# Side-chain swaps in a minibinder against a Bacteroidota 3'-5' exonuclease

The binder covered a largely acidic surface of a 3'-5' exonuclease from Bacteroidota, where glutamates and aspartates on helices and adjoining loops lay beside exposed proline, phenylalanine and methionine side chains. The binder, a 73-residue minibinder, faced this surface with its second and third helices. All structures and binding effects described here were computed, and none was measured.

Target sequence (possibly one domain of the protein): MNFIVYDLEATCWEGRPPNKTQEIIEIGAISINGYGEVTGSFNKFIRPVLNPNLSLFCRDLTSIEQEYVDRSNEFPEVIEHFQDWAEIFDEDYLLCSWGAFDRKMLIQDCELHGMEWEWAEHHLNVKKEYARMRGLRRPRGLRAAVEKEGFEFTGTHHRAIDDAENLAKLFIKYLDEWQY

Starting binder sequence: QRELTLEQYERLIEALLERGARHGLEERMAKYVAKYKRRRAAARTEAEAVKVARGRYERLRQLVGYYVPKAEQ

This is the structural model for those sequences.
């Protein structure tokens, strides 16, 4: 089993205007084997096509600069590289993220670009499973959960690779307990 | 049919490589062909060989499906 623990950043606007479609602009991921060993990492920015100029709100929230996305490939090329790195065609895998947003975004952006999306259905919502496993009445944010489990939250929150690394800490601790 | 035979996957792979080459994808496909050859040579059982061939077929099918116009597929 190849566990792909990942996080996404997407274009966003203050007030969430209904006429704006979010697009993925960063993917960060950690690969973990069935023994709980980290086997690799992936971090890429993605140039958005519907709204190529990042809002000030988005830049402030994510710390992603406009030049990072301007110099990057578009979603089809980046996701091909991600799929190859994750070995999704070659190994049994499970995509793991904190919440439901990341899966929705993978599917949405695959659809936007006319790409098949069924590979993203092999997915675990770790936030939901953590709440179930711990008997929580409501889900917790990633930082709160990581710190609750005795880990230091490291790096810059809302940067995809840093959030993926912190999620990986919690994921590995309970590797034998997730239900998927 | 849920799972194809090794021979069936190989025929499909050959057809995809032919179609991709006609549409200028030969260089783009080369890394996947090389990876397939290496993994196929390392397969020790029929089940492993089928898994390797399926993975190559699915990668190539998605690549050709994206870059070759739908009317020519």
């Amino acid at each position: 089993m190849n566990f792909i623990v990942y996080d996404l950043e997407a274009t966003c606007w203050e007030g969430r205007p209904p006429n704006k479609t979010q697009e993925i602009i960063e993917i960060g991921a950690i690969s973990i084997n069935g023994y709980g060993e980290v086997t690799g990492s992936f971090n890429k920015f993605i140039r958005p096509v519907l709204n190529p100029n990042l809002s000030l709100f988005c830049r402030d929230l994510t710390s992603i600069e406009q030049e990072y996305v301007d110099r990057s490939n578009e979603f089809p090329e980046v996701i091909e590289h991600f799929q190859d790195w994750a070995e999704i065609f070659d190994e049994d895998y499970l995509l793991c993220s904190w919440g439901a947003f990341d899966r929705k975004m993978l599917i949405q952006d695959c659809e936007l670009h006319g790409m098949e999306w069924e590979w993203a259905e092999h997915h675990l919502n770790v936030k939901k499973e953590y709440a179930r496993m711990r008997g929580l009445r409501r889900p917790r944010g990633l930082r709160a959960a990581v710190e609750k489990e005795g880990f230091e939250f490291t790096g810059t929150h809302h940067r995809a690779i840093d959030d993926a690394e912190n999620l990986a800490k919690l994921f590995i601790k309970y590797l034998d307990e997730w239900q998927y | 049919q849920r799972e194809l035979t090794l021979e069936q996957y190989e025929r499909l792979i050959e057809a995809l490589l032919e179609r991709g080459a006609r549409h200028g994808l030969e260089e783009r496909m080369a890394k996947y062909v090389a990876k397939y050859k290496r993994r196929r040579a390392a397969a020790r059982t029929e089940a492993e060989a089928v898994k390797v061939a399926r993975g190559r077929y699915e990668r190539l099918r998605q690549l050709v499906g994206y870059y070759v116009p739908k009317a020519e597929q």

Every swap was made in the binder. Each design was built on and compared with the parent, the best design up to that point, which at first was the starting binder.

1. R56N replaced a helix 3 arginine that formed a salt bridge with target D90. Predicted affinity was essentially unchanged, and the swap was not kept. The shorter, neutral asparagine made no lasting contact with the target, which suggested that this salt bridge contributed little.

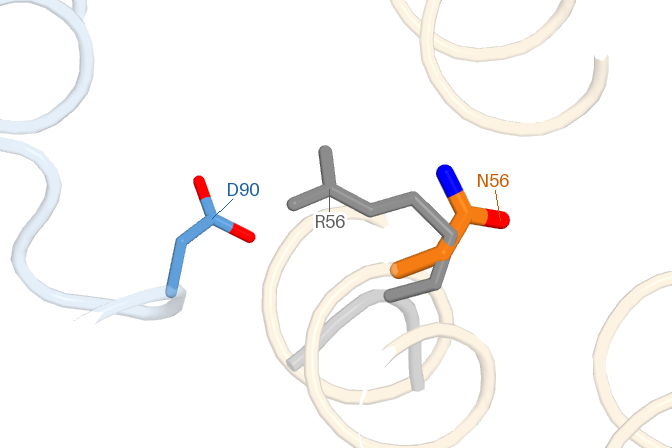
R56N beside target D90, with the old side chain in gray, the new one in orange and the target in blue. Throughout, dashed lines are the polar contacts of just the one model drawn; the text follows the consensus of the predictions, so the two can differ.

2. R39A shortened a helix 2 arginine that lay against target D90, hydrogen-bonded to its backbone and paired with target E91. The modelled interface held level, and the parent was retained. Alanine replaced none of these contacts. Binder K35 and R56 also served D90 in the parent, so R39 may have been redundant.

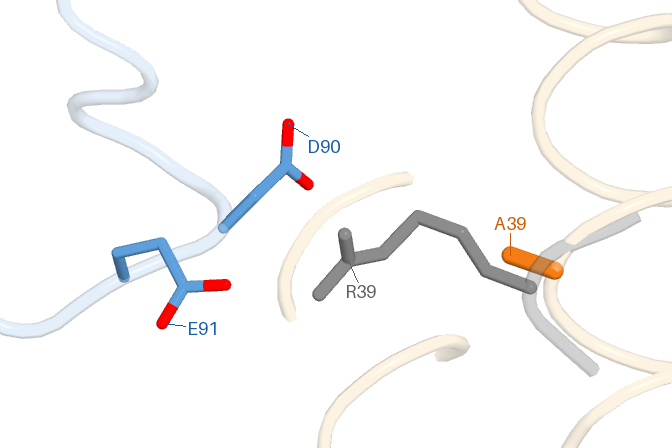
R39A with target D90 and E91.

3. G55Y added an aromatic ring to helix 3, where glycine had only grazed target F89 and D90. There was no appreciable predicted gain or loss, and the swap was set aside. The tyrosine rested against target F89, D90 and E91 and hydrogen-bonded to D92, while binder K51 gained a salt bridge to D92. Binder Q62 lost its hydrogen bond to target E116, which may have offset part of the benefit.

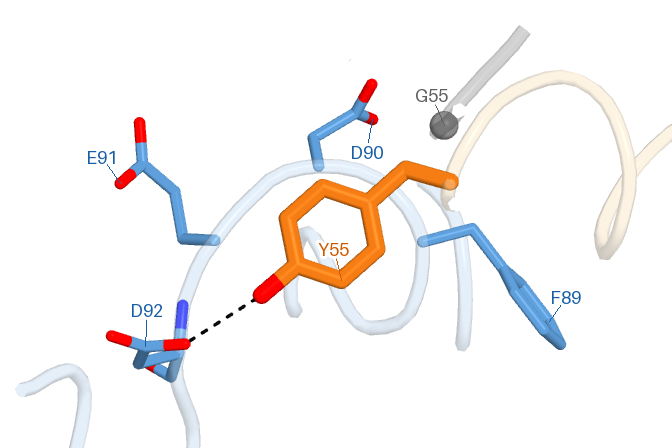
G55Y with target F89, D90, E91 and D92.

4. R59Y exchanged a helix 3 arginine that hydrogen-bonded to target Q83, formed a salt bridge with D84 and leaned on F89. The result was a large predicted loss, and the design was dropped. No reliable binding pose emerged. A broad, rigid ring probably fitted poorly in the space that the flexible arginine had occupied.

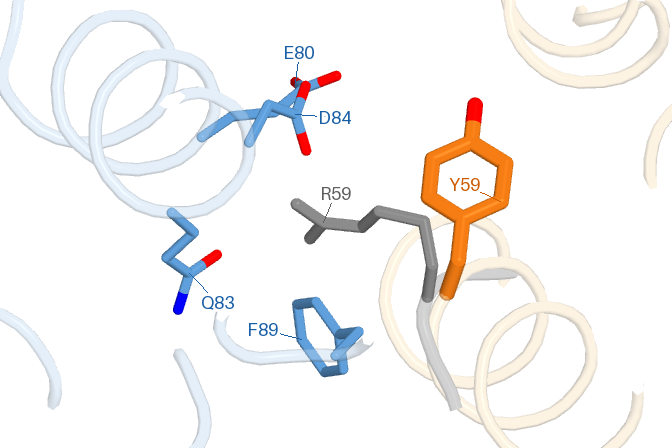
R59Y laid onto the parent's pose, with target E80, Q83, D84 and F89.

5. G55I put a branched, nonpolar side chain in place of the glycine that skimmed target F89 and D90. The modelled interface deteriorated sharply, and the glycine stayed. The binder could not be placed with confidence. Size alone was no explanation, since tyrosine had been tolerated, but branching close to the backbone may have crowded the target.

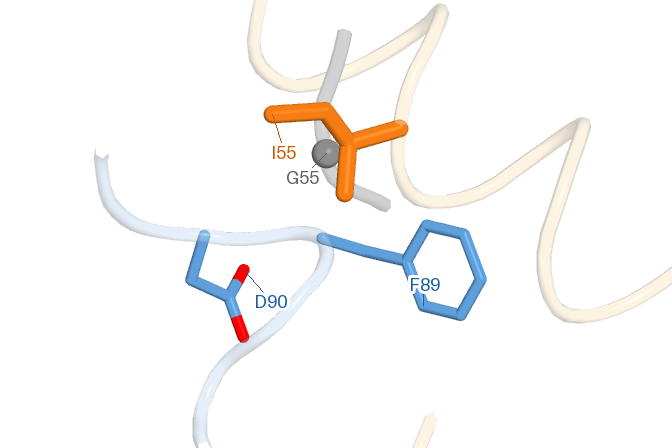
G55I with target F89 and D90.

6. R56M substituted an uncharged, flexible chain for the arginine paired with target D90. Predicted affinity stayed about the same, so the parent stood. Methionine found no stable partner, and binder Q62 shifted from target F89 and E116 to a hydrogen bond with Q83. Like asparagine, it indicated that the charge at position 56 was dispensable.

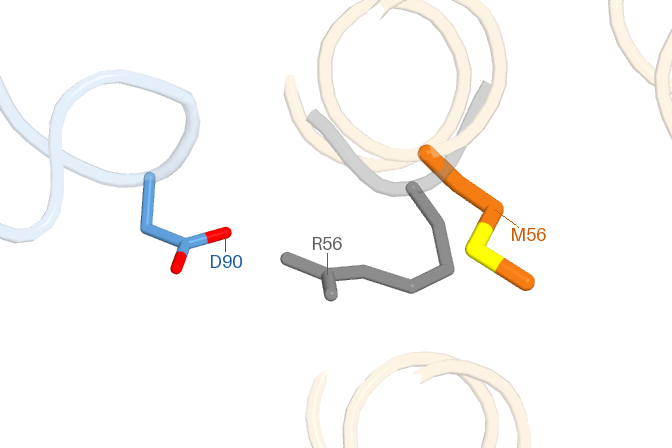
R56M with target D90.

7. E58G removed a helix 3 glutamate that rested against target F89. The swap was predicted to strengthen binding, and this design became the parent. Glycine scarcely reached F89, but binder Q62 traded its contacts with target E116 for a hydrogen bond to Q83, and binder Y66 added contact with target H113. Removing a negative charge that faced an acidic surface plausibly helped, as may the room left beside F89.

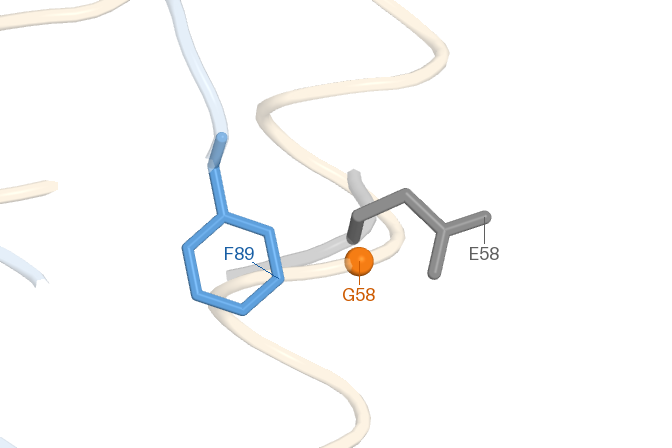
E58G with target F89.

8. Y32F deleted the hydroxyl of a helix 2 tyrosine that hydrogen-bonded to target E80 and D84 and lay against D84. Predicted affinity decreased steeply, and the swap was rejected. The model gave no dependable pose. Because the ring was preserved, the loss pointed to the hydroxyl as an anchor among the target's carboxylates.

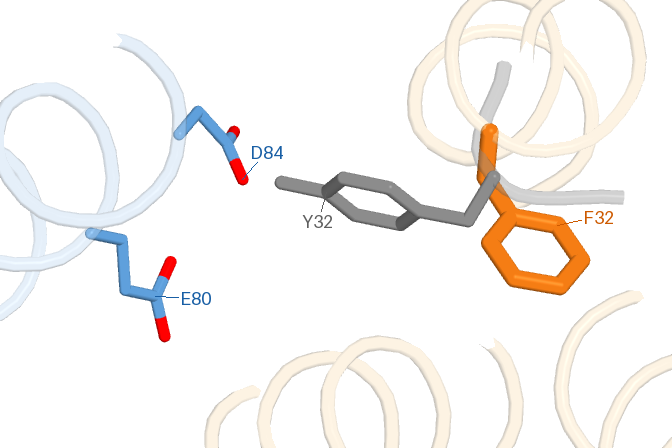
Y32F with target E80 and D84.

9. R28Y and K31R together altered helix 2 residues that formed salt bridges with target E80 and D84, respectively. The pair was predicted to weaken binding greatly and was not carried forward. The docking arrangement became uncertain. Loss of the charge facing E80 was a plausible cause, but neither swap was tested alone.

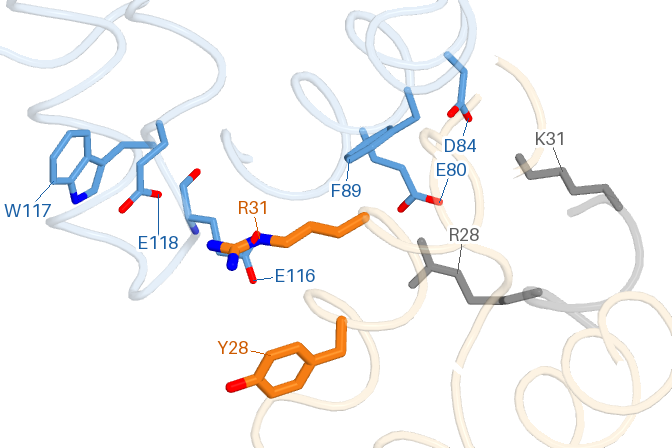
R28Y and K31R laid onto the parent's pose, with target residues including E80, D84 and F89.

10. G55W introduced the largest side chain at a glycine that, in this parent, only brushed target F89. A large predicted loss followed, and the parent was unchanged. No trustworthy pose was found. The position seemed sensitive to shape: tyrosine had fitted in the starting binder, whereas isoleucine and tryptophan may both have obstructed the approach to the target.

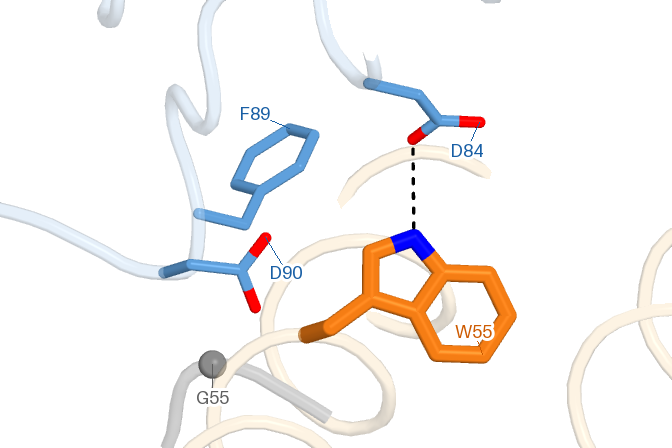
G55W with target D84, F89 and D90.

11. Y67P replaced a tyrosine near the end of helix 3 that had marginal contact with target P76 and E80. The predicted effect was neutral, and the swap was not adopted. Proline settled against target H113, which binder Y66 no longer touched, and binder K51 took over from R39 in pairing with target E91. Proline usually disrupts helices but may have done little harm so near the end of this one.

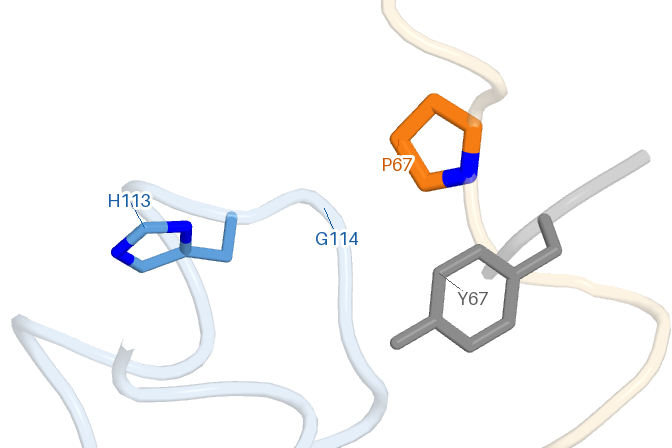
Y67P with target H113 and G114, the old binder laid onto the new pose.

12. Y66N put a small polar residue in place of the helix 3 tyrosine that covered target P76, H113 and M115. The modelled interface deteriorated severely, and the tyrosine was retained. Asparagine made only glancing contact with target G114 and M115, and new contacts elsewhere, including a salt bridge from binder K51 to target D92, did not compensate. This fairly nonpolar patch apparently needed a large side chain to bury it.

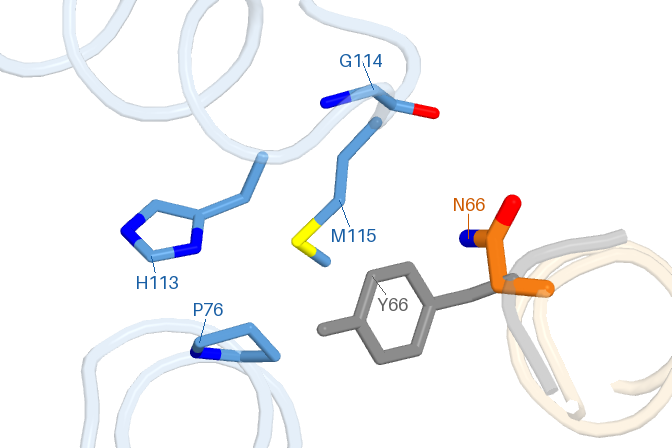
Y66N with target P76, H113, G114 and M115.

13. R59K changed the basic side chain that engaged target Q83, D84 and F89. Predicted affinity decreased, and the design was discarded. Lysine kept the salt bridge to D84 and the contact with F89 but lacked the hydrogen bond to Q83. Its compact charged tip was probably a poorer match than arginine's flat guanidinium group, so positive charge alone did not suffice.

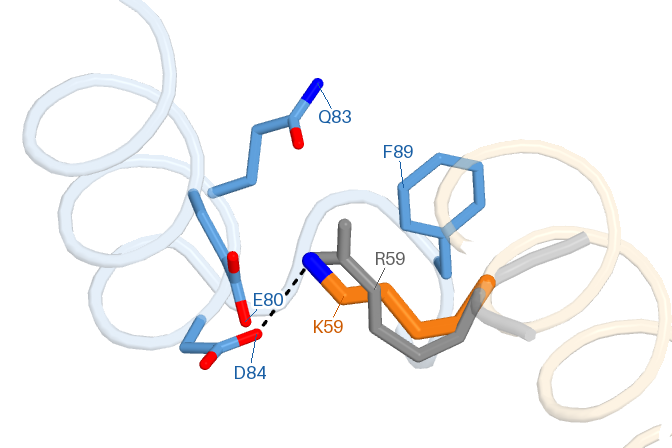
R59K with target E80, Q83, D84 and F89.

14. R28T and Y32M replaced the arginine paired with target E80 and the tyrosine hydrogen-bonded to E80 and D84. Together they brought a large predicted loss, and neither was kept. The binder had no well-defined pose. Removal of the tyrosine hydroxyl could have been enough, as in design 8, so the importance of binder R28 remained unresolved.

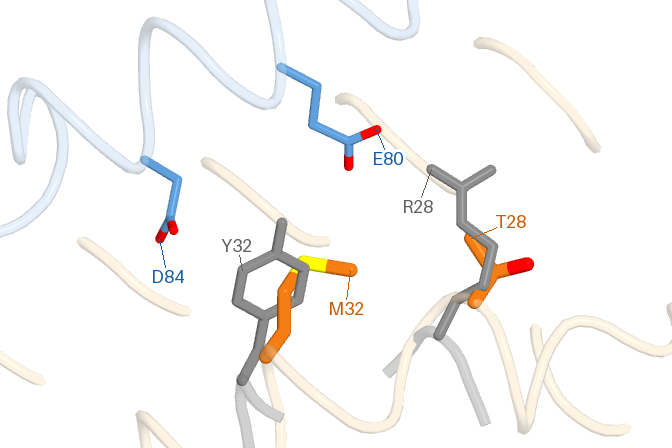
R28T and Y32M with target E80 and D84.

15. R59M placed an uncharged side chain where arginine contacted target Q83, D84 and F89. The modelled interface improved, and this design became the parent. Methionine nestled against target E80, D84 and F89. Binder K35 and R56 formed new salt bridges with D84, although K35 released D90 and binder Y32 lost its hydrogen bond to D84. A slim nonpolar chain probably filled this space with less cost in shedding water than arginine or lysine, and without tyrosine's bulk, while neighbors satisfied the charge of D84.

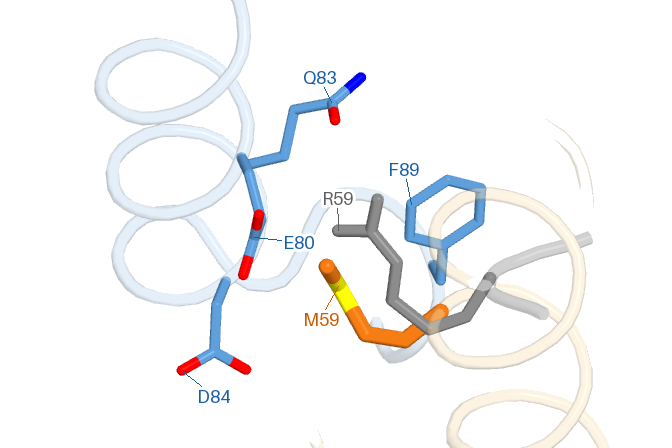
R59M with target E80, Q83, D84 and F89.

16. K31Y and Y67L changed a lysine that by now only grazed target H81 and D84, and a tyrosine in faint contact with target P76, E77 and E80. The combination gave a predicted gain, and both swaps passed into the new parent. Y31 lay against D84 and hydrogen-bonded to it, whereas L67 had no persistent target contact. Binder K35 and Y36 engaged target D90, and binder R56 lost its salt bridges. The new tyrosine offered a plausible explanation, but the swaps were not separated.

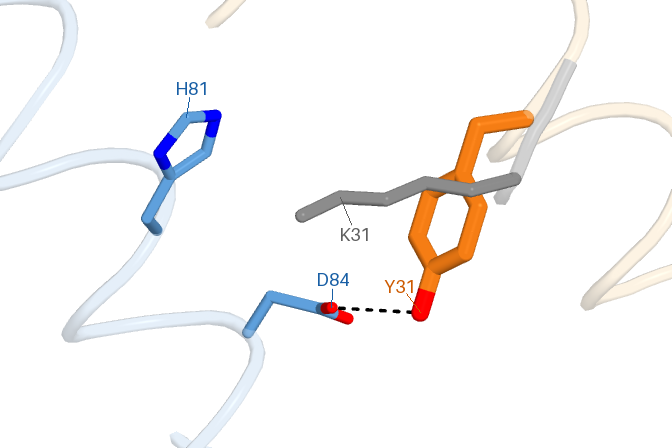
K31Y with target H81 and D84.

17. R19L replaced a helix 1 arginine that had no regular contact with the target. Predicted affinity increased, and the swap was carried forward. Leucine also stayed clear of the target, while binder Q62 drew against target Q83 and binder R39 eased away from D90. These small changes did not explain the gain, which may have arisen within the binder's own fold.

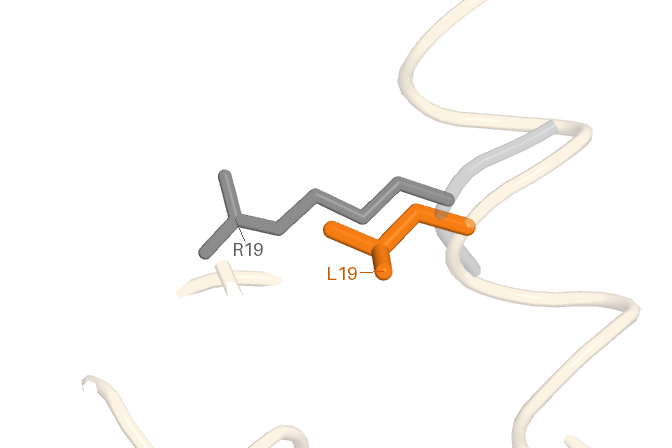
R19L, with no target residue close enough to be drawn.

18. G58K and V64N altered a helix 3 glycine that skirted target F89 and a valine with no consistent target contact. They were predicted to weaken binding substantially, and the parent was kept. The binder shifted, with K58 forming a salt bridge to target D92 and N64 still making no stable contact. Binder M59 lost target D84, binder Q62 no longer rested on Q83, and binder R39 lost its salt bridge to E87. Lysine may have pulled the binder out of place, or asparagine may have destabilized the helix.

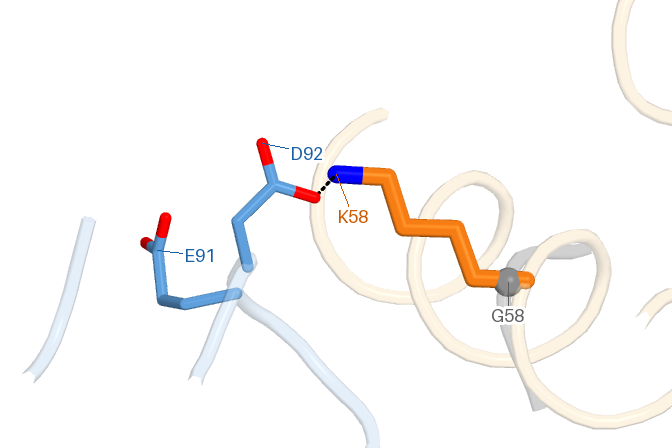
G58K with target E91 and D92, the old binder laid onto the new pose.

Design 17 was the best overall, carrying R19L, K31Y, E58G, R59M and Y67L. Its modelled interface was confidently placed and represented a large predicted gain over the starting binder.

Final binder sequence: QRELTLEQYERLIEALLELGARHGLEERMAYYVAKYKRRRAAARTEAEAVKVARGRYGMLRQLVGYLVPKAEQ

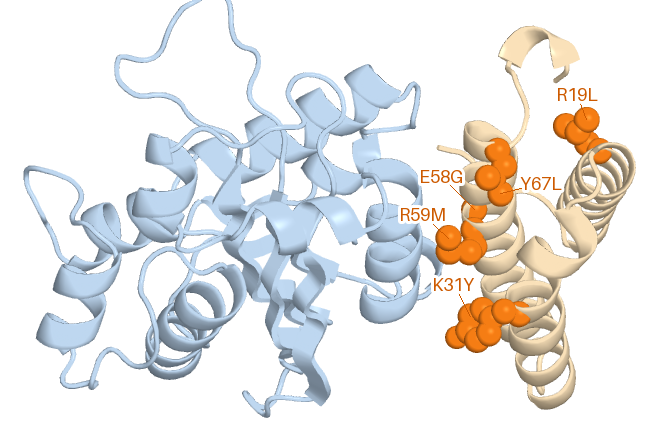
The final complex, with the target in pale blue, the binder in pale orange and the side chains that differ from the start as orange spheres.

The predictions favored a binder that combined close packing with hydrogen bonds to the target's acidic helix. The most sensitive interface positions included 32, 59 and 66. Position 32 needed the tyrosine hydroxyl, which in the final model bonded to target E80. Position 59 did best with a flexible, nonpolar methionine against target E80, D84 and F89, and position 66 with a large aromatic ring over target P76 and M115. Tyrosine at 31, facing target D84, and arginine at 28, facing E80, belonged to the favored arrangement, although neither was tested in isolation. Glycine was preferred to glutamate at 58, beside target F89.

Basic residues complemented the surrounding acidic surface, but the arginines at 39 and 56 were individually dispensable in the starting binder, and added contacts did not reliably raise predicted affinity. The predictions argued against phenylalanine at 32, isoleucine or tryptophan at 55, tyrosine or lysine at 59, a small polar residue at 66, and lysine at 58 combined with asparagine at 64.